# Edits to a nanobody designed against a Halobacteriales metal-binding protein

The target is a metal-binding protein from Halobacteriales, possibly a single domain of it: MRKQELLHVHGLLAQVRRFCGERLDEEIDAPGYEKLQLRPNAIHVSKQRHEAAVFALASALSGSGEEPSSSGSTETTGEIRAD

The starting nanobody, numbered sequentially along its chain, is: EVQLVESGGGLVQAGGSLRLSCAASGFDISKYAMYWYRQAPGKEREWVAAIRRRGRINYADSVKGRFTISRDNSKNTVYLQMNSLKPEDTAVYYCNVAKYDGFGYRNSYWGQGTQVTVSS

Here is the predicted structure of the unmutated complex.
């Protein structure tokens, strides 16, 4: 996948997560994503880091765990959202 | 500017009660999920309770039945009523909100915390 396409996928998945939290009142825990501290608009950051962000977001959005997703955003454990 | 200010902490005997307050400014708490966390010495910060934008409430298993989260939108304040306190509830308690920016990145905001100490 070209870097430009990957940046668009990163931005889209971040907006889907935002939509879930803001519109549907369903916060999506993404602690692996939060630890990366990488915004979708960081176009100077490596392709590999954006790939990691896309994977982490995709995993969180697929509902791959029964974590307390409604609980927090800057959690330091894998059971709560990191930011 | 987002600010969260916790208050109501203190020293209390086991079995006692405290009510914590989190006064928010710079945003409308009715439009966001609001959270309580705590951190005991030498331990990782842990989630305690959440009140979601549309009113759904969740608790950590360790505090269910003893703690009650609530909010007063007219005062822009979130509360944590803590009953039947135990020594293991001793921690600094933090109020938290997360807000999304225009790029979809989620930013967390924290208060300075309020100390709760439960003596046996």
């Amino acid at each position: 996948m070209r870097k430009q396409e990957l940046l668009h996928v990163h931005g889209l998945l971040a907006q889907v997560r935002r939509f879930c939290g803001e519109r549907l009142d369903e916060e999506i825990d993404a602690p692996g994503y939060e630890k990366l501290q990488l915004r979708p608009n960081a176009i100077h950051v490596s392709k590999q880091r954006h790939e990691a962000a896309v994977f982490a977001l995709a995993s969180a959005l697929s509902g791959s765990g029964e974590e307390p997703s409604s609980s927090g955003s800057t959690e330091t454990t894998g059971e709560i959202r990191a930011d | 500017e987002v600010q969260l200010v916790e208050s109501g902490g203190g020293l209390v005997q086991a079995g006692g009660s405290l009510r914590l307050s989190c006064a928010a400014s710079g945003f409308d708490i009715s439009k966001y999920a609001m959270y309580w966390y705590r951190q005991a010495p030498g331990k990782e910060r842990e989630w305690v309770a959440a009140i979601r934008r549309r009113g759904r409430i969740n608790y950590a298993d360790s505090v269910k039945g003893r703690f009650t989260i609530s909010r007063d939108n007219s005062k822009n304040t979130v509360y944590l009523q803590m009953n039947s306190l135990k020594p293991e509830d001793t921690a600094v308690y933090y109020c938290n909100v997360a807000k999304y920016d225009g790029f979809g990145y989620r930013n967390s905001y924290w208060g300075q915390g309020t100390q709760v100490t439960v003596s046996s």

All structures and binding outcomes here are computed predictions, not measurements.

1. The first candidate edits the binder's CDR3: asparagine 96 to arginine, tyrosine 100 to proline, aspartate 101 to glutamate and arginine 106 to proline. Tyr100 lies against target Arg17, Arg18, Glu22 and Glu27. Asp101 and Arg106 form salt bridges with target Arg39 and Glu27 respectively, while Asn96 has no stable contact. The candidate is predicted to bind far worse, with no reliable placement. Two prolines probably distort the loop while removing useful side chains.

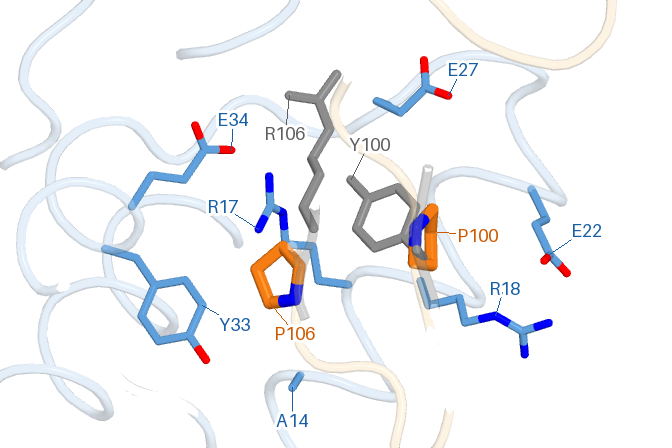
Arginine 106 to proline and tyrosine 100 to proline near target Arg17, Arg18 and Glu27, with old side chains gray, new ones orange and target residues blue. Throughout, dashed lines are the polar contacts of just the one model drawn; a bond that most other predictions lack is treated as absent in the text.

2. Arginine 54 to alanine and arginine 56 to lysine in CDR2 accompany glycine 104 to isoleucine and serine 108 to asparagine. The arginines meet target Asp25 and Glu26 respectively. Gly104 grazes target Ala14, Gln15 and Arg18, and Ser108 grazes target Asp83. The combination is expected to hurt greatly, and no dependable complex emerges. Lost packing at 54 or added bulk at 104 could be responsible.

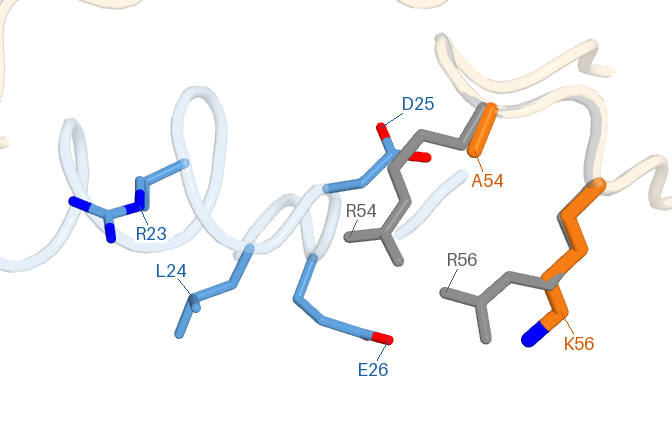
Arginine 56 to lysine and arginine 54 to alanine near target Asp25 and Glu26, superimposed on the earlier design's pose.

3. This candidate changes arginine 56 to leucine, glycine 104 to arginine and serine 108 to glycine. Of these, only Arg56 has a firm contact, a salt bridge with target Glu26. Predicted binding is much weaker, and the placement is uncertain. An arginine at 104 may crowd the target helix and repel its Arg18.

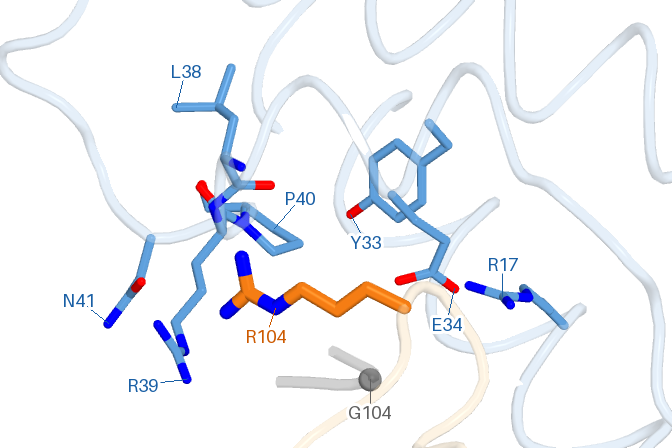
Glycine 104 to arginine near target Arg17, Tyr33 and Arg39, overlaid on the earlier design's pose.

4. The edits are tyrosine 35 to arginine in CDR1, arginine 52 to lysine, arginine 56 to lysine and phenylalanine 103 to tyrosine. Tyr35 and Arg52 brush target Glu27, Arg52 also brushes target Asp25, Arg56 pairs with target Glu26, and Phe103 rests on target Asn41. The candidate is predicted to bind better and becomes the working design. In a shifted pose, Lys52 lies against target Asp25 and Tyr103 covers target Pro40 as well as Asn41, which may explain the gain. Arg35 and Lys56 make no lasting contact, so the salt bridge from 56 appears dispensable.

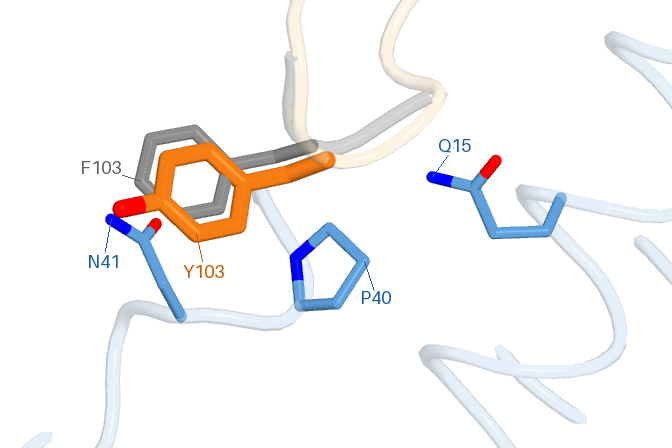
Phenylalanine 103 to tyrosine beside target Gln15, Pro40 and Asn41.

5. Asparagine 58 to leucine, alanine 98 to glycine, asparagine 107 to glutamate and serine 108 to proline come together. Asn107 hydrogen-bonds to target Arg39, Ser108 skims target Thr77 and Gly78, and the other two lack stable contacts. The result is a poorer predicted binder than the working design. Glu107 gains a salt bridge with target Arg39 and Leu58 reaches target Glu75, but the binder shifts, and Tyr100 and Tyr105 lose packing with target Arg17 and Gln37 respectively. The glycine and proline may unsettle the base of CDR3.

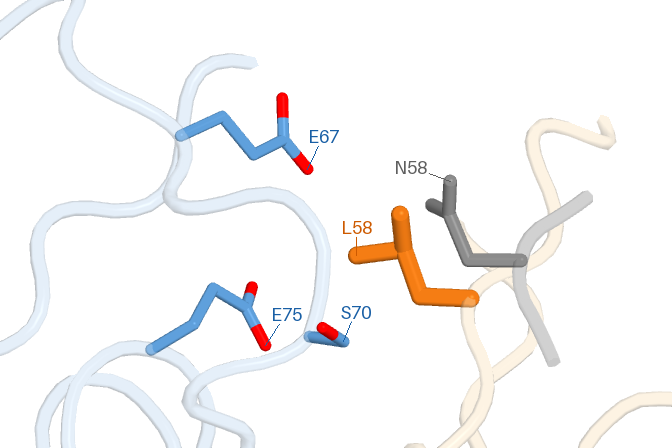
Asparagine 58 to leucine near target Glu67, Ser70 and Glu75.

6. Here the edits are tyrosine 32 to histidine, alanine 33 to isoleucine and asparagine 58 to leucine. Tyr32 just reaches target Glu22, and the others have no regular partner. The candidate underperforms severely in silico and cannot be placed reliably. The sparse original contacts do not explain this.

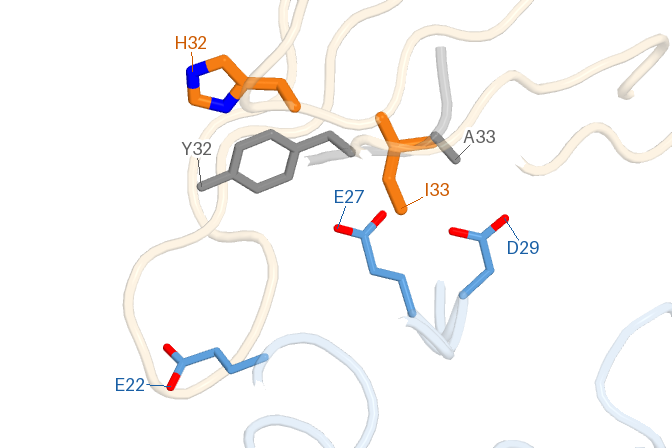
Alanine 33 to isoleucine and tyrosine 32 to histidine near target Glu22, Glu27 and Asp29.

7. This candidate combines arginine 35 to threonine, arginine 53 to tyrosine, glycine 102 to tyrosine and tyrosine 105 to glutamine. Arg53 hydrogen-bonds with target Glu22, Arg23 and Asp25, and the Gly102 backbone with target Gln15. Tyr105 covers target Tyr33, Gln37, Leu38 and Arg39, while Arg35 is unengaged. It is predicted to bind far worse, without a trustworthy complex. Losing Arg53's hydrogen-bond donors and the ring at 105 is a plausible cause.

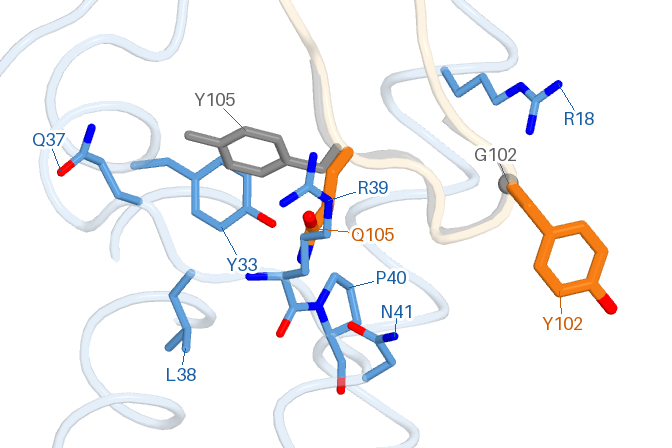
Tyrosine 105 to glutamine and glycine 102 to tyrosine near target Arg18, Tyr33 and Arg39, superimposed on the earlier design's pose.

8. The edits are tyrosine 59 to valine, tyrosine 105 to asparagine and arginine 106 to lysine. Tyr59 has no stable contact, Tyr105 covers the patch around target Leu38, and Arg106 lies along target Arg17 while pairing with target Glu27 and Glu34. The set is expected to hurt badly. Asn105 retains only target Arg39. Lys106 keeps both salt bridges, but it and Tyr100 stop packing against target Arg17. Preserving charge apparently cannot offset the lost packing.

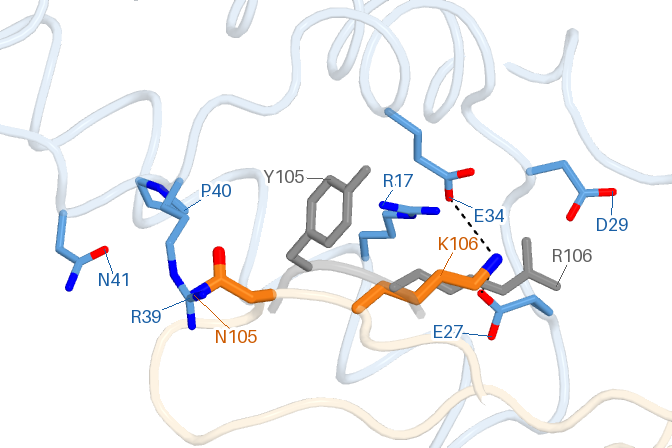
Arginine 106 to lysine and tyrosine 105 to asparagine near target Arg17, Glu27, Glu34 and Arg39.

9. Tyrosine 100 to histidine, tyrosine 103 to valine and tyrosine 105 to leucine accompany asparagine 107 to aspartate. Tyr100 sits on the target helix at Arg17, Arg18 and Glu22, and the others line the target loop from Gln37 to Asn41. The candidate is a much poorer predicted binder, with no settled position. Smaller side chains probably cannot replace the broad faces of three tyrosines.

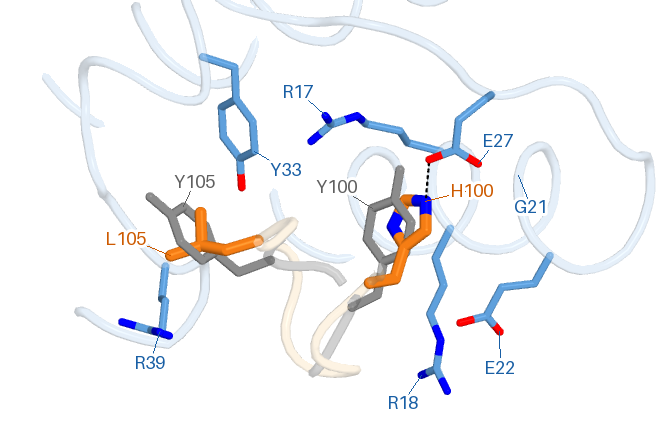
Tyrosine 105 to leucine and tyrosine 100 to histidine near target Arg17, Arg18, Tyr33 and Arg39.

10. This candidate carries alanine 33 to isoleucine, arginine 35 to tyrosine and asparagine 107 to tyrosine. Only Asn107 has a steady partner, target Arg39. Predicted binding is essentially unchanged, and the working design stays. Ile33 meets target Glu27, Tyr107 keeps the hydrogen bond and adds packing, and Arg53 gains a salt bridge with target Asp25. Lost packing from Tyr105 and Arg106 may cancel these gains.

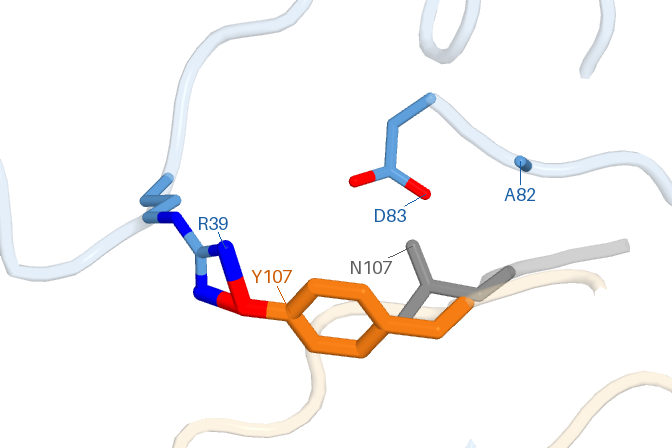
Asparagine 107 to tyrosine near target Arg39, Ala82 and Asp83.

11. Asparagine 96 to valine, tyrosine 100 to serine, glycine 104 to glutamine and arginine 106 to asparagine are tested together. Tyr100 and Arg106 both engage target Arg17 and Glu27, whereas Gly104 makes glancing contact and Asn96 nothing steady. The candidate is predicted to bind far more weakly, and its placement is unresolved. Short polar residues at 100 and 106 probably cannot reach the same partners.

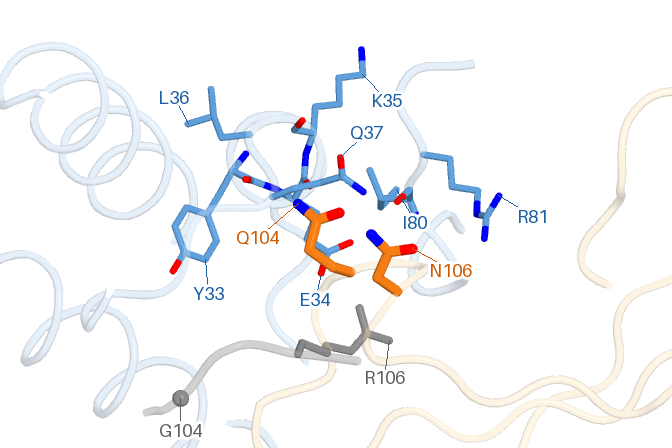
Arginine 106 to asparagine and glycine 104 to glutamine near target Tyr33, Glu34 and Gln37, overlaid on the earlier design's pose.

12. The edits are asparagine 58 to lysine, tyrosine 100 to glycine, glycine 104 to arginine and serine 108 to aspartate. Only Tyr100 has substantial contacts, covering the target helix and hydrogen-bonding to target Glu27. The candidate underperforms heavily in silico, yielding no credible complex. It removes that ring and again puts bulk at 104, and either could suffice.

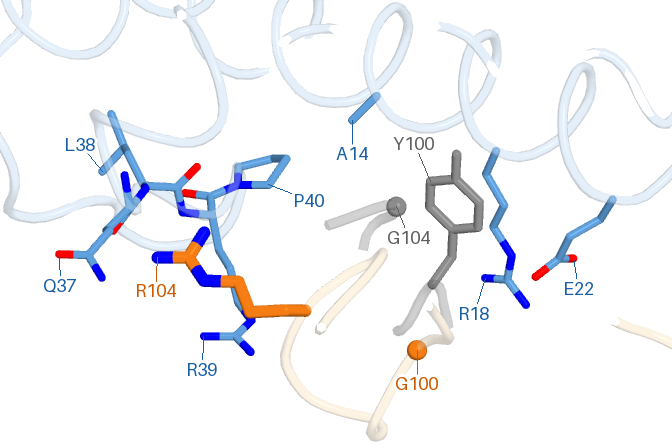
Glycine 104 to arginine and tyrosine 100 to glycine near target Ala14, Arg18 and Glu22, superimposed on the earlier design's pose.

13. Arginine 54 to valine joins aspartate 101 to arginine, tyrosine 103 to histidine and glycine 104 to tyrosine. Arg54 pairs with target Asp25, and Asp101 bonds with target Arg18 and Arg39. Tyr103 rests on target Pro40 and Asn41, and Gly104 skims the helix. These edits are expected to hurt greatly, and the binder's position is indeterminate. Among several possible causes, Arg101 brings positive charge to a site beside two target arginines.

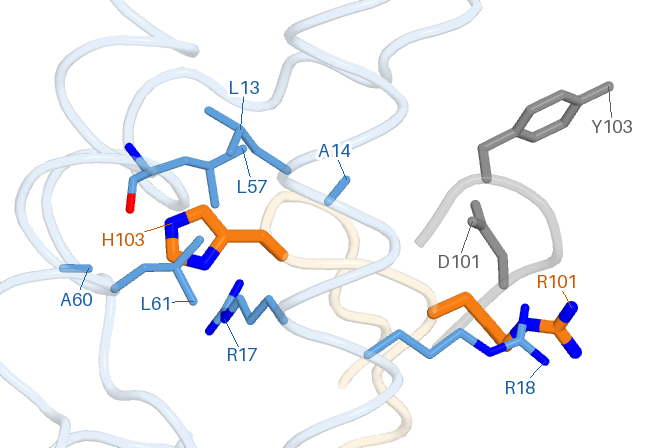
Aspartate 101 to arginine and tyrosine 103 to histidine near target Ala14, Arg17 and Arg18, overlaid on the earlier design's pose.

14. This candidate combines alanine 33 to isoleucine, asparagine 58 to leucine and glycine 102 to tyrosine. Only Gly102 has a steady contact, a backbone hydrogen bond to target Gln15. It is predicted to bind more tightly and becomes the working design. Ile33 lies against target Glu27, the Tyr102 backbone bonds to target Gln15 and Arg18, and Leu58 has no stable partner. The shifted pose also brings Lys52 and Arg53 into new contacts with target Asp25. Each edit has appeared in a rejected candidate, so the benefit probably depends on the combination.

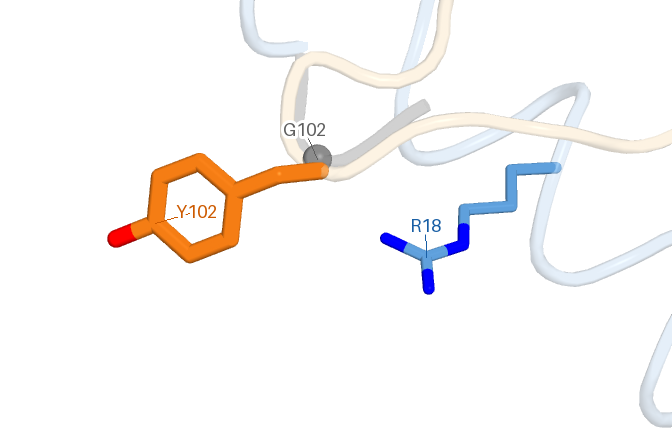
Glycine 102 to tyrosine beside target Arg18.

15. The edits are lysine 31 to serine, tyrosine 32 to histidine, isoleucine 57 to threonine and tyrosine 105 to tryptophan. The first three positions lack steady contacts, while Tyr105 covers target Tyr33, Leu38, Arg39 and Pro40. The candidate outperforms the working design in silico and replaces it. Trp105 keeps those partners and adds target Glu34 and Gln37, while the other new residues remain unengaged. The larger ring is the likeliest contributor, though it is not tested alone.

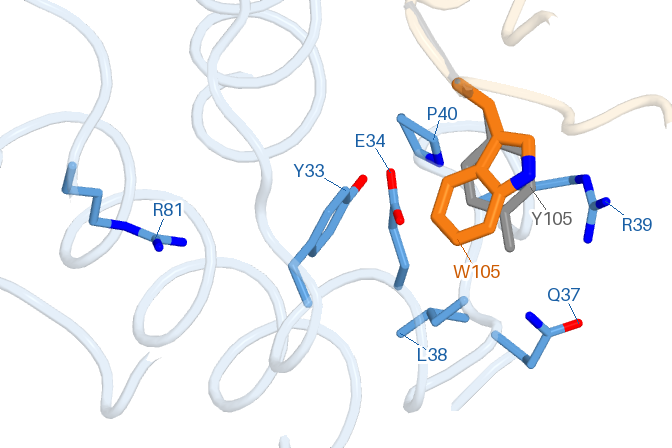
Tyrosine 105 to tryptophan beside target Tyr33, Glu34 and Gln37 through Pro40.

16. Arginine 53 to methionine and arginine 54 to phenylalanine accompany tyrosine 103 to aspartate and tryptophan 105 to tyrosine. The arginines bond to the target backbone at Gly21, Arg23 and Leu24, and Arg53 pairs with target Asp25 and Glu27. Tyr103 meets target Gln15 and Asn41, and Trp105 fills the patch around target Leu38. Predicted binding is far worse. Met53 and Phe54 keep their own backbone bonds to target Asp25 but lose the arginines' polar contacts, and Tyr105 covers less. New salt bridges from Asp101 and Asp103 to target Arg39 apparently cannot compensate.

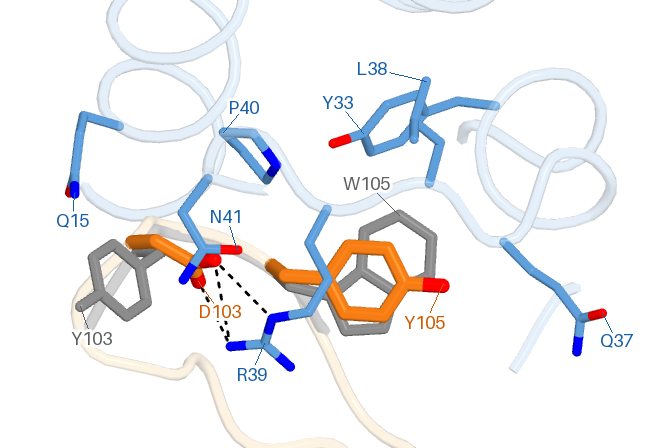
Tryptophan 105 to tyrosine and tyrosine 103 to aspartate near target Tyr33, Arg39 and Asn41.

17. This candidate changes leucine 58 to alanine, tyrosine 59 to arginine and tyrosine 100 to arginine. Only Tyr100 is engaged, with target Arg17, Arg18, Glu22 and Glu27. It is predicted to bind much more weakly and has no reliable placement. Arginine could pair with the glutamates, but probably fits poorly beside the two target arginines, where a neutral ring suits both kinds of neighbor.

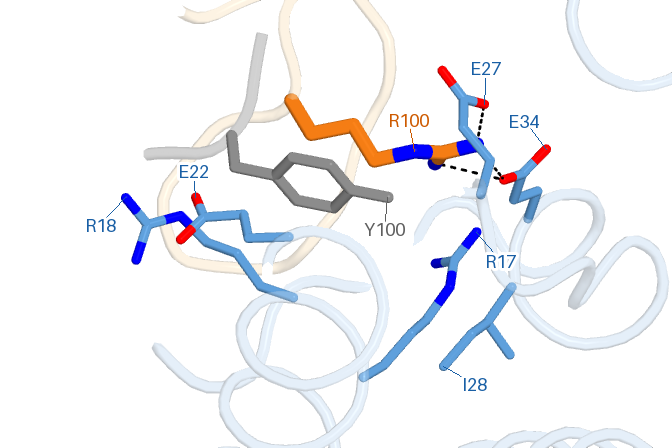
Tyrosine 100 to arginine near target Arg17, Arg18, Glu22 and Glu27.

18. The edits are isoleucine 33 to tyrosine, arginine 54 to tyrosine, aspartate 101 to methionine and tyrosine 102 to serine. Ile33 touches target Glu27, Arg54 holds target Arg23 through Asp25, and the backbone at 101 and 102 bonds to target Arg18 and Gln15. The result is a far poorer predicted binder. The new residues at 33 and 101 preserve their contacts, but Tyr54 keeps only target Asp25, Ser102 disengages and Trp105 loses some packing. The side chain at 102 may help position the loop's backbone.

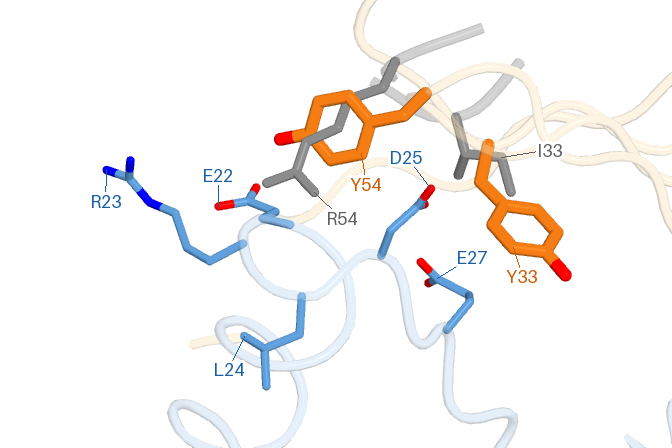
Arginine 54 to tyrosine and isoleucine 33 to tyrosine near target Arg23, Leu24, Asp25 and Glu27.

19. Tyrosine 100 to serine, aspartate 101 to tyrosine, tyrosine 102 to asparagine and tyrosine 103 to tryptophan rewrite the middle of CDR3. This stretch hydrogen-bonds to target Gln15, Arg18 and Glu27 and packs against the target helix and Asn41. The rewrite is expected to hurt severely, and no dependable complex forms. Rings added at other positions probably cannot replace Tyr100.

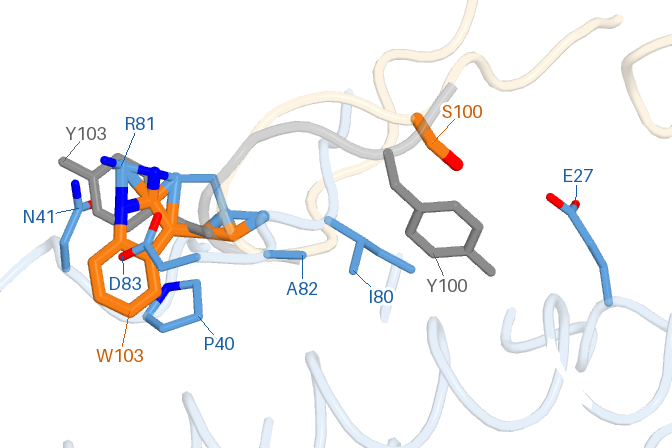
Tyrosine 103 to tryptophan and tyrosine 100 to serine near target Glu27, Pro40 and Asn41.

The best design overall is candidate 15, which also carries the edits of candidates 4 and 14. It is predicted to bind far better than the starting nanobody, with a confidently modelled interface. Its sequence is: EVQLVESGGGLVQAGGSLRLSCAASGFDISSHIMRWYRQAPGKEREWVAAIKRRGKTLYADSVKGRFTISRDNSKNTVYLQMNSLKPEDTAVYYCNVAKYDYYGWRNSYWGQGTQVTVSS

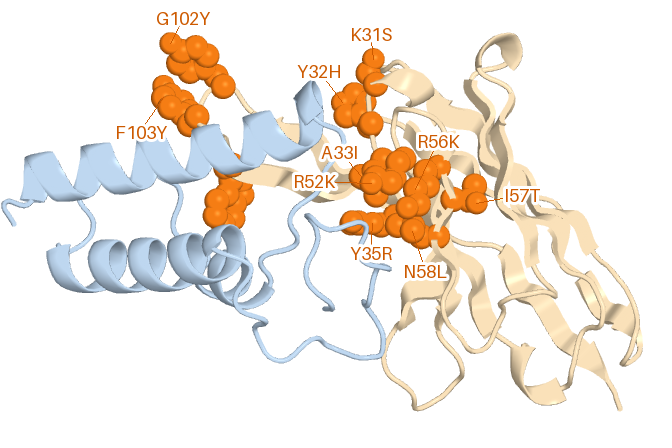
The final complex, with the target pale blue, the binder pale orange and side chains that differ from the start as orange spheres.

The predictions favor positive charge against the target's acidic residues from Asp25 to Glu34. In the binder, Lys52 pairs with target Glu26, Arg35 with target Asp29, Arg53 with target Asp25 and Glu27, and Arg106 with target Glu27, Asp29 and Glu34. Arginine appears to suit 53 and 54, where it also bonds to exposed target backbone, and 106, where it packs against target Arg17 despite their like charges. Ile33 adds packing against target Glu27, and framework Trp47 rests on target Ser73 and Thr74.

Elsewhere the predictions favor aromatic rings in CDR3: tyrosine at 100 against the target helix, tyrosine at 103 by target Asn41 and tryptophan at 105 across the patch from target Tyr33 to Pro40. The backbone of binder residues 101 to 103 bonds to target Gln15 and Arg18, with aspartate preferred at 101 and tyrosine at 102, while Asn107 bonds to target Arg39.

The edits to avoid are replacing Tyr100, Asp101 or the arginines at 53, 54 and 106, shrinking the ring at 105, adding a side chain at Gly104 and putting proline in CDR3. Extra acidic residues near target Arg39 bring no predicted gain. Because every candidate carries several edits, these preferences are inferred from recurring patterns.